Side-chain swaps in an antibody against a fructose PTS transporter subunit

The starting design is an antibody Fv whose light chain lies against the target's helices while its heavy chain mainly holds a neighbouring acidic loop. The target is fructose PTS transporter subunit IIA from Bacilli, possibly just one domain of it.

Target sequence: MEARDAIKRKLIKTNMNVTTKDEAFSELVSLLKNEGFVSDEGGFIKDIYLRESEGQTGIGNYIAIPHGKSSHVTEPAVVIGINSSEIPWETLDDNGVKVIVLFAVENDSIAAQEHL

Starting design: VH: EVQLQESGPSLVKPSQTLSLTCSVTGDSITSQKWSWIRKFPGNKLEYMGYIGYRGKTYYHPSLKSRISITRDTSKNQHYLQLSSVTTEDTATYYCANKKLSYWGEGTLVTVSA VL: DIVLTQSPATLSVTPGDSVSLSCRASQSILFHLHWYQQKSHESPRLLIKYADTLESGIPSRFSGSGSGTDFTLSINSVETEDFGMYFCQQSKELPYTFGGGTKLEIK

In silico complex, binder last:
């Protein structure tokens, strides 16, 4: 899967109104599952948190770039969530997050890893 | 390799301020968020709070009126101050990163008249 | 605050036995549960993160399971170096909280 193909399947949800990181992931990963990119919501969300345990995904300026490299990914995808308010999140500038760019990546996908 | 070491007085009198230093080696203190935790006699652990990348703090609500967590990035150190201590503040104090995967050795602070 | 209740308080075993330690949360914490070991005169050591993921460098005889409110730490074939205190800790919300601990001791 080329990185360009993963981007062409991106999904955008501009009307999120959640207050926690768990809720944000639930909404975005539910969309990925409903569209056939992820096979198991709970398992994929845990894989995102495991990746964050290796380093924070909040890059500052209210943006987070969480990654899910997971066996639960059936097709690589990018989903973007825009939330109405700040969500508490581990970030480099101690602010919260309003824009979430979530990468769903298959295990052992070299092309997707190089893109990311 | 990241290493954490607590230092400060082992004995503090009631009503005084407990002051501890956490010295970090092997990483910059600006690369992570840093926490203080204490362990009371009887093995009860209490998360006290943290200081973030840009100095923003979180404090346990029960300590909020008495606690201060600060840092000096030039010395690569974090500090804990706990004012108006009582004998109930006797505990082993640890510094750690916010995700609690690296812990210092701990320092016993006894509050006694 | 989220209360974590560990049981039993003390577990007396012989090296080679397999054991399970329980941690129960007062409300769902999903998978945001971590396990620590603390031996005498040492600092806590992270064993398991996010309920079931072994921390790097931890022997494979340790494993974790559970989600929601009920969690288990298992030690397959206890070794003499495993005796000490075990704590669970939740990171679902601040303040982070710890269980009261289980003491694993030699019979």

Numbering runs sequentially along each chain. Heavy Lys33 and Lys98 form salt bridges with target Glu90, and the backbone of heavy residues 53 to 56 hydrogen-bonds to target Asp94. Light Phe31 and Tyr50 rest on the helix carrying target Lys46 and Tyr49, while light Leu30, His32 and Lys92 gather around target Asp22.

All structures and effects described here are computed, not measured. Each step is compared with the parent, the best design up to that point.

1. Problem: Weaker or stronger, the binder with heavy Gly52→His/heavy Lys56→Tyr/light Leu30→Asn? Solution: Far weaker, by prediction, so the parent stays. In CDR-H2, His52 presses against target Asp94, and Tyr56 lacks the backbone hydrogen bond lysine made there. Heavy Tyr53 also loses target Gln56 and Thr91. Light Asn30 gains a hydrogen bond to target Asp22, but the added bulk may unseat the heavy loop.

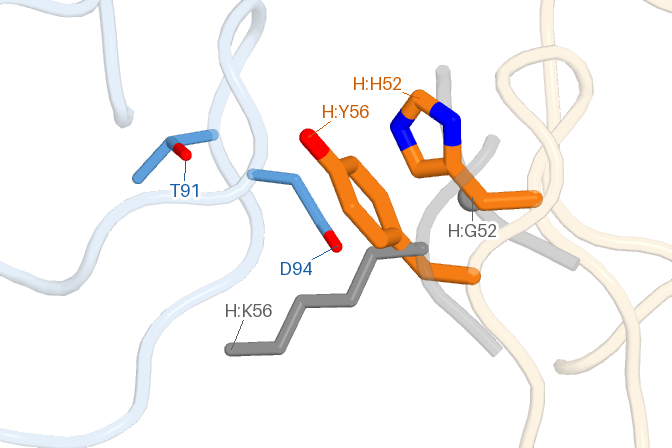
Heavy Gly52→His/Lys56→Tyr beside target Thr91 and Asp94, with old side chains gray, new ones orange and target residues blue. Dashes in these pictures mark polar contacts in a single prediction; only those that persist from model to model count as bonds in the text.

2. Problem: Should I worry that light Leu30→Trp might wreck binding? Solution: No, it is predicted to enhance it, and this design becomes the parent. Leucine in this CDR-L1 position touches only target Asp22, whereas tryptophan also reaches Ile45, probably covering more greasy surface. Heavy Arg54 additionally settles against target Asp94.

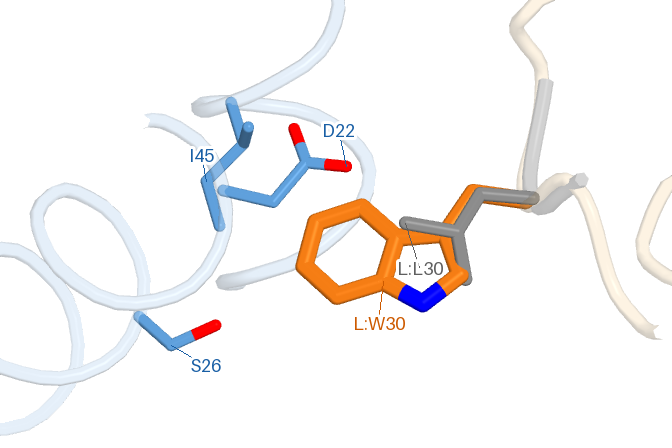
Light Leu30→Trp with target Asp22, Ser26 and Ile45.

3. Problem: If heavy Gly55→Arg/light Phe31→Tyr/light Lys92→Arg were made, would binding suffer? Solution: Yes, severely in the model, and the swaps are dropped. Heavy Arg55 loses glycine's backbone hydrogen bond to target Asp94, perhaps because the turn needs glycine's flexibility. Light Tyr31 bonds to the backbone of target Gly42 but leaves Ile45 and Tyr49. Light Arg92 keeps the salt bridge to target Asp22, making it the least obvious suspect.

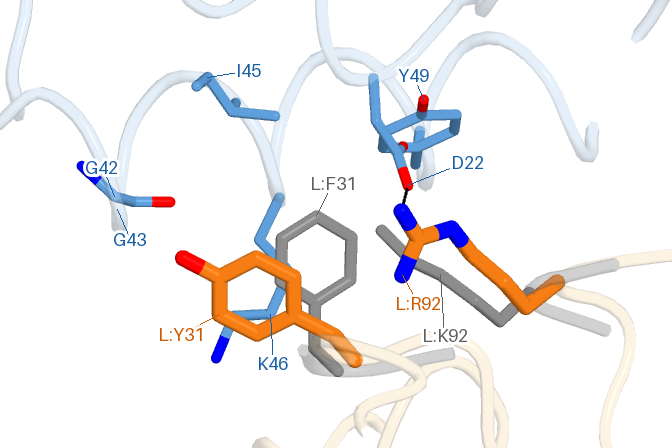
Light Phe31→Tyr/Lys92→Arg near target Asp22, Gly42, Ile45, Lys46 and Tyr49.

4. Problem: Does heavy Lys33→Asn/light Phe31→Ser/light Tyr96→Phe weaken or strengthen the binder? Solution: It is predicted to weaken it greatly, so the parent stands. The model finds no reliable placement, leaving the new contacts unknown. In the parent, heavy Lys33 touches target Glu90, light Phe31 covers target Ile45, Lys46 and Tyr49, and light Tyr96 has no stable partner. Shrinking a contact residue on each chain may loosen both footholds.

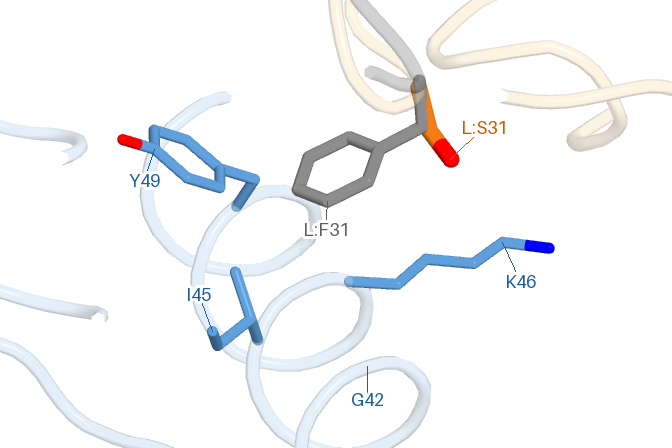
Light Phe31→Ser with target Gly42, Ile45, Lys46 and Tyr49.

5. Problem: Is heavy Tyr53→Arg/Arg54→Met/Ser101→Asn cause for concern? Solution: No, binding is expected to improve, and all three swaps carry forward. Arg53 gives up tyrosine's contacts with target Gln56 and Thr91 but keeps Leu92 and the backbone bond to Asp94. Met54 lies against target Asp93 and Asp94 as arginine did, and position 101 in CDR-H3 makes no lasting contact either way. These contacts do not explain the gain.

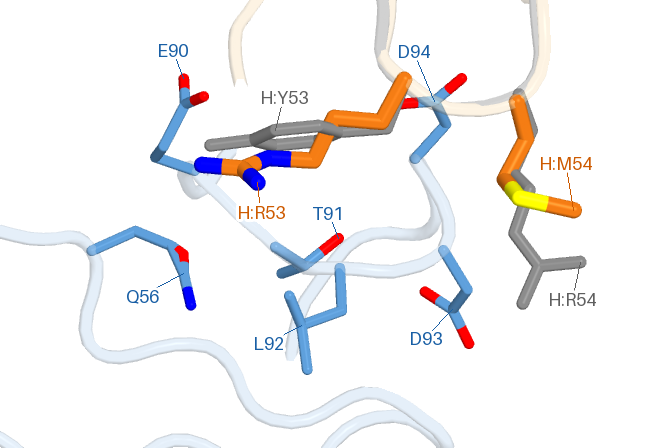
Heavy Tyr53→Arg/Arg54→Met beside target Gln56 and the stretch from Glu90 to Asp94.

6. Problem: Would binding suffer if heavy Met54→Arg were made? Solution: No, it is predicted to hold steady, and methionine stays. Both residues touch target Asp93 and Asp94 and make the same backbone bond. Charge seems to matter little here, which suggests the previous gain comes from the other swaps.

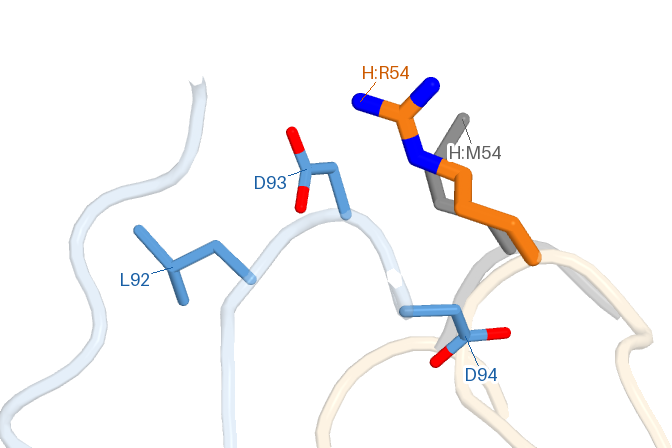
Heavy Met54→Arg with target Leu92, Asp93 and Asp94.

7. Problem: Weaker or stronger, the binder with light Phe31→Tyr alone? Solution: Weaker in the model, so phenylalanine remains. Tyrosine keeps the contacts with target Ile45, Lys46 and Tyr49 and even adds a hydrogen bond to the Lys46 backbone. The contacts show no loss, but burying a hydroxyl may cost more than that bond returns.

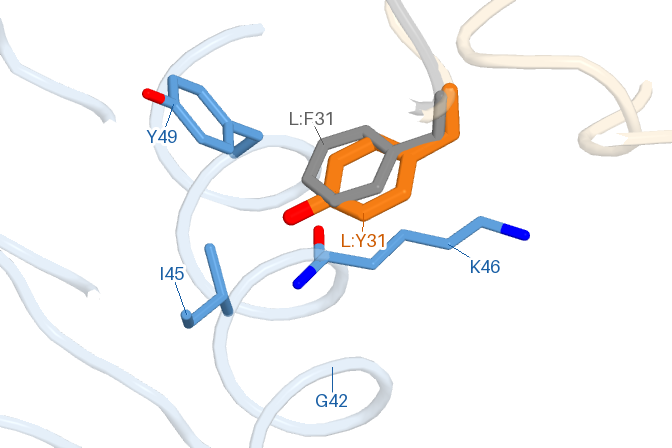
Light Phe31→Tyr among target Gly42, Ile45, Lys46 and Tyr49.

8. Problem: I'm worried heavy Lys33→Tyr might wreck binding. Should I be? Solution: No, the prediction is stronger binding, giving a new parent. This CDR-H1 position gives up its salt bridge to target Glu90 but still leans on that residue, and now hydrogen-bonds to Asp94 and the Thr91 backbone. Tying together several parts of the loop apparently outweighs both the lost charge pair and heavy Lys99's lost bond to the target Ser53 backbone.

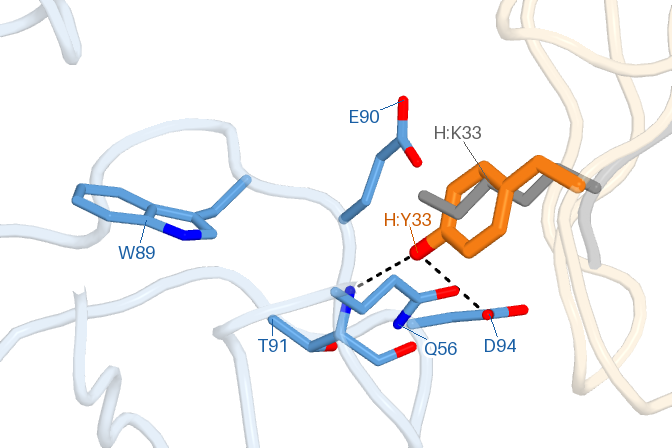
Heavy Lys33→Tyr with target Gln56, Trp89, Glu90, Thr91 and Asp94.

9. Problem: If heavy Tyr33→Glu/heavy Gly52→Ser/light Asp52→Phe were made, would binding suffer? Solution: Yes, a large drop is predicted, and the parent is kept. Heavy Glu33 replaces tyrosine's hydrogen bonds with a negative charge near target Glu90 and Asp94, probably repelling them. Heavy Ser52 bonds to target Asp94, but heavy Arg53 and Gly55 lose their backbone bonds to it. In CDR-L2, Phe52 touches target Lys46 without aspartate's salt bridge.

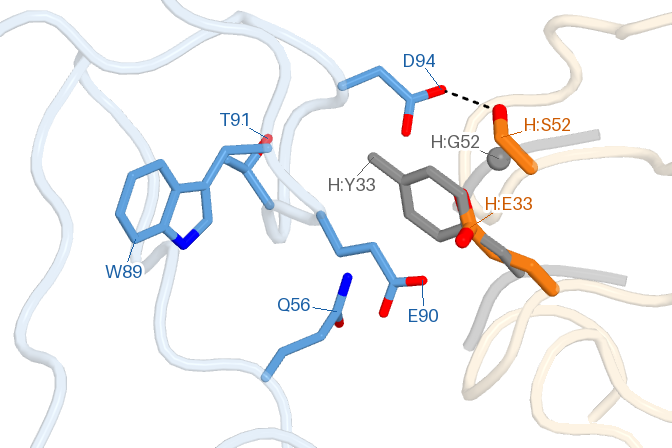
Heavy Tyr33→Glu/Gly52→Ser near target Gln56, Glu90, Thr91 and Asp94.

10. Problem: Is the binder weaker or stronger with light Tyr50→Asp? Solution: Weaker, by prediction, so the swap is discarded. The CDR-L2 tyrosine lies across target Lys46, Tyr49 and Leu50, while aspartate offers only a backbone hydrogen bond to Lys46. Light Lys49 also slips off target Leu50. A short, charged side chain seems a poor cover for this largely nonpolar patch.

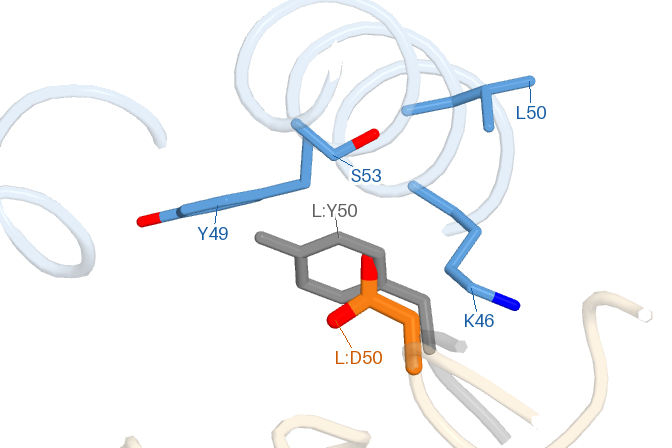
Light Tyr50→Asp with target Lys46, Tyr49, Leu50 and Ser53.

11. Problem: Should I fear for binding with heavy Tyr33→Trp/heavy Lys99→Glu/light Asp52→Asn? Solution: Yes, it is predicted to worsen, and the parent stays. Heavy Trp33 touches target Glu90 and Asp94 but lacks tyrosine's hydrogen bonds. In CDR-H3, Glu99 brings a like charge near target Glu90, where lysine rested on Ser53. Light Asn52 reduces the salt bridge with target Lys46 to a hydrogen bond. Any of these could contribute.

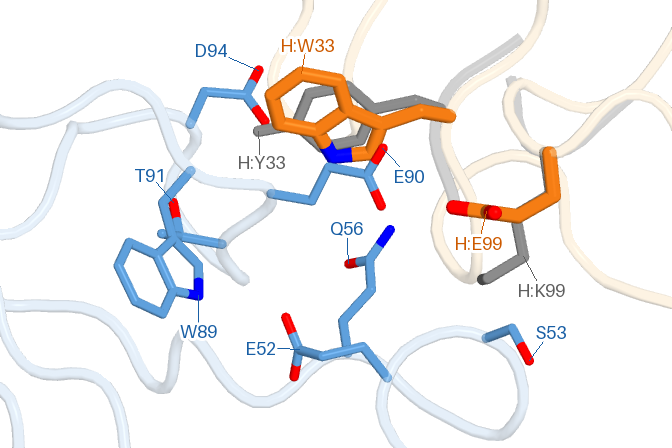
Heavy Tyr33→Trp/Lys99→Glu near target Ser53, Glu90, Thr91 and Asp94.

12. Problem: If heavy Arg53→Asn were made, would binding suffer? Solution: No, it should hold steady according to the model, and arginine is retained. Asparagine keeps the contact with target Leu92 and the backbone bond to Asp94. It adds a hydrogen bond to target Gln56, while light Trp30 loses target Ile45. Positive charge therefore looks dispensable at heavy 53.

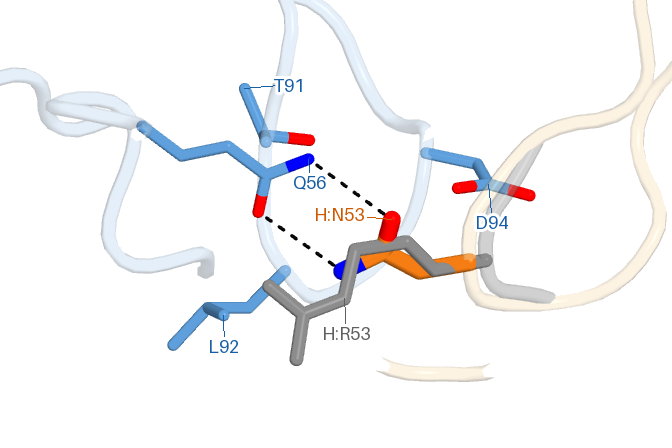
Heavy Arg53→Asn with target Gln56, Thr91, Leu92 and Asp94.

13. Problem: Weaker or stronger, the binder with heavy Gln32→His? Solution: Neither, by prediction, so the parent is unchanged. This CDR-H1 position has no consistent contact with the target as glutamine or histidine, which probably leaves little to gain or lose.

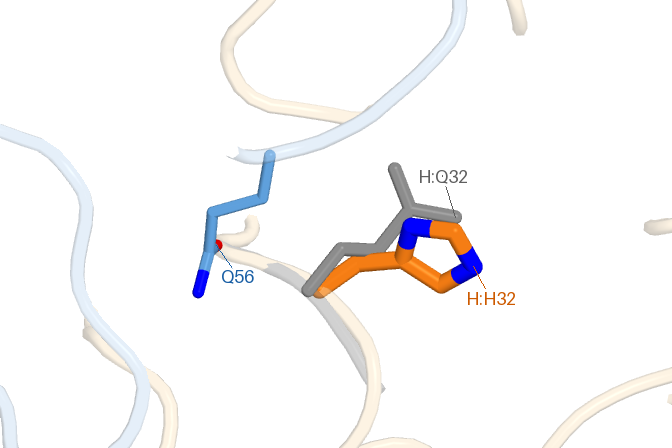
Heavy Gln32→His with target Gln56.

14. Problem: Should I worry that light Tyr50→Phe might spoil binding? Solution: No, it seems to leave predicted binding alone, and tyrosine stays. Phenylalanine covers the same target Lys46, Tyr49 and Leu50. Together with the aspartate result, this suggests that the ring does the work and the hydroxyl is optional.

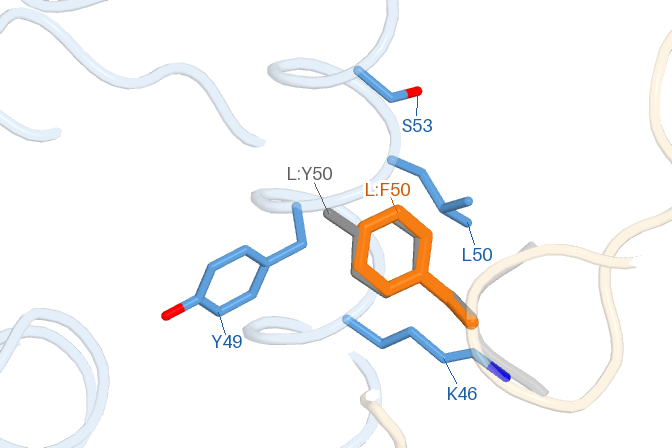
Light Tyr50→Phe against target Lys46, Tyr49, Leu50 and Ser53.

15. Problem: With heavy Tyr33 now in the parent, would heavy Met54→Arg hurt binding? Solution: No, it is again computed to hold level, and methionine remains. The contacts with target Asp93 and Asp94 are unchanged, backbone bond included. Arginine forms no salt bridge despite its acidic neighbours, which may be why its charge earns nothing.

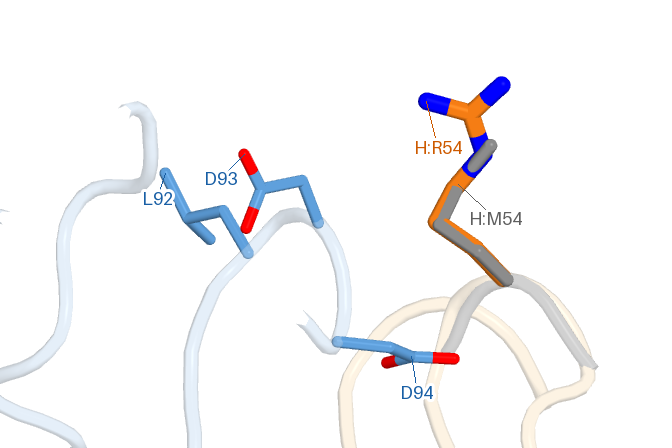
Heavy Met54→Arg beside target Leu92, Asp93 and Asp94.

16. Problem: Does light Trp30→Lys/Phe31→Val/Asp52→Gln make the binder weaker or stronger? Solution: Much weaker in the model, so none carries forward. Lys30 only grazes target Asp22 and Ser26, and Val31 keeps only target Lys46, so neither covers Ile45. Gln52 hardly reaches target Lys46, and light Tyr50 loses that residue too. Removing two rings and a salt bridge probably undoes much of the light chain's grip.

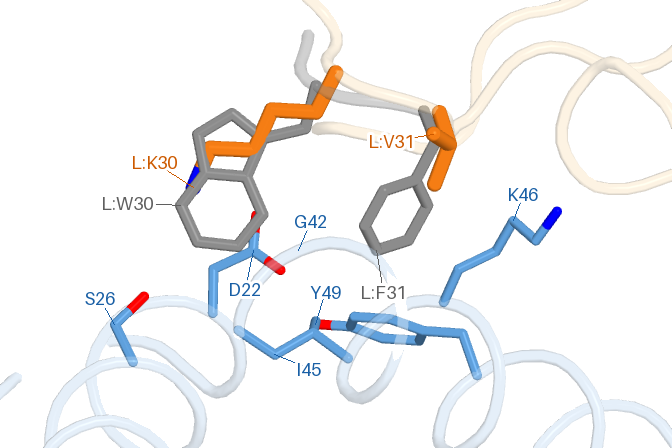
Light Trp30→Lys/Phe31→Val near target Asp22, Ser26, Ile45, Lys46 and Tyr49.

17. Problem: Is light His32→Arg something to worry about? Solution: Yes, binding is predicted to worsen, so histidine stays. The CDR-L1 histidine hydrogen-bonds to target Asp22 and fits against both Asp22 and Tyr49. Arginine gains a salt bridge to the first and a hydrogen bond to the second, but no longer fits closely against Asp22. The compact ring may suit this space better, especially as light Lys92 already pairs with that charge.

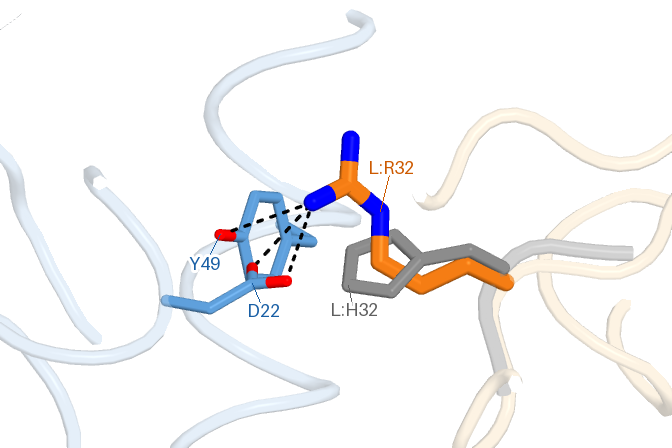
Light His32→Arg with target Asp22 and Tyr49.

18. Problem: If heavy Met54→His/heavy Lys98→Arg/light His32→Arg were made, would binding suffer? Solution: Yes, the predicted loss is large, and the parent stands. Heavy His54 keeps methionine's contacts and adds a bond to the target Leu92 backbone, while heavy Arg98 preserves the salt bridge to target Glu90. Light Arg32 repeats its unfavourable exchange, and light Trp30 leaves target Ile45. The contacts do not readily explain the size of the drop.

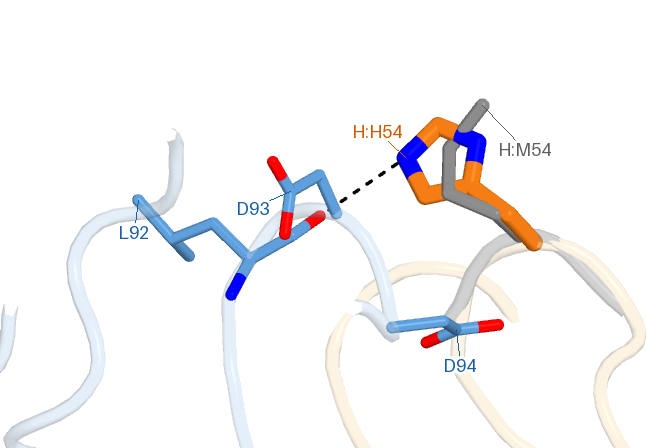
Heavy Met54→His with target Leu92, Asp93 and Asp94.

The best design overall comes from step 8 and carries heavy Lys33→Tyr/Tyr53→Arg/Arg54→Met/Ser101→Asn and light Leu30→Trp. It is predicted to bind far better than the start, with a confidently modelled interface.

Final design: VH: EVQLQESGPSLVKPSQTLSLTCSVTGDSITSQYWSWIRKFPGNKLEYMGYIGRMGKTYYHPSLKSRISITRDTSKNQHYLQLSSVTTEDTATYYCANKKLNYWGEGTLVTVSA VL: DIVLTQSPATLSVTPGDSVSLSCRASQSIWFHLHWYQQKSHESPRLLIKYADTLESGIPSRFSGSGSGTDFTLSINSVETEDFGMYFCQQSKELPYTFGGGTKLEIK

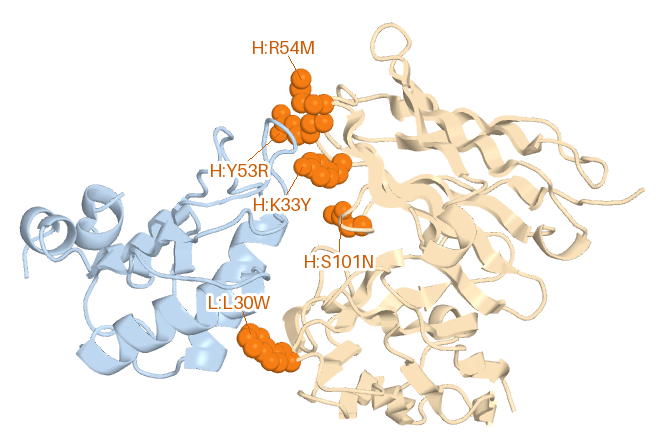
The whole final complex, with the target pale blue, the binder pale orange and side chains that differ from the start as orange spheres.

So what does this target want? On its helices, the predictions favor rings: tryptophan at light 30 reaching target Ile45, phenylalanine at light 31, histidine at light 32, and tyrosine or phenylalanine at light 50 over target Lys46, Tyr49 and Leu50. The best design also keeps salt bridges from light Asp52 to target Lys46, light Lys92 to target Asp22 and heavy Lys98 to target Glu90, though none is tested alone.

On the acidic loop, the predictions favor tyrosine at heavy 33 and a CDR-H2 backbone that holds target Asp94. Heavy 53 accepts arginine or asparagine, and heavy 54 methionine or arginine. Glycine looks safest at heavy 52 and 55, although both are replaced only alongside other swaps.

The predictions argue against acidic side chains near target Glu90 and Asp94, and against shrinking the light chain's rings. They also discourage tyrosine at light 31 and arginine at light 32, where an extra polar bond comes with weaker modelled binding.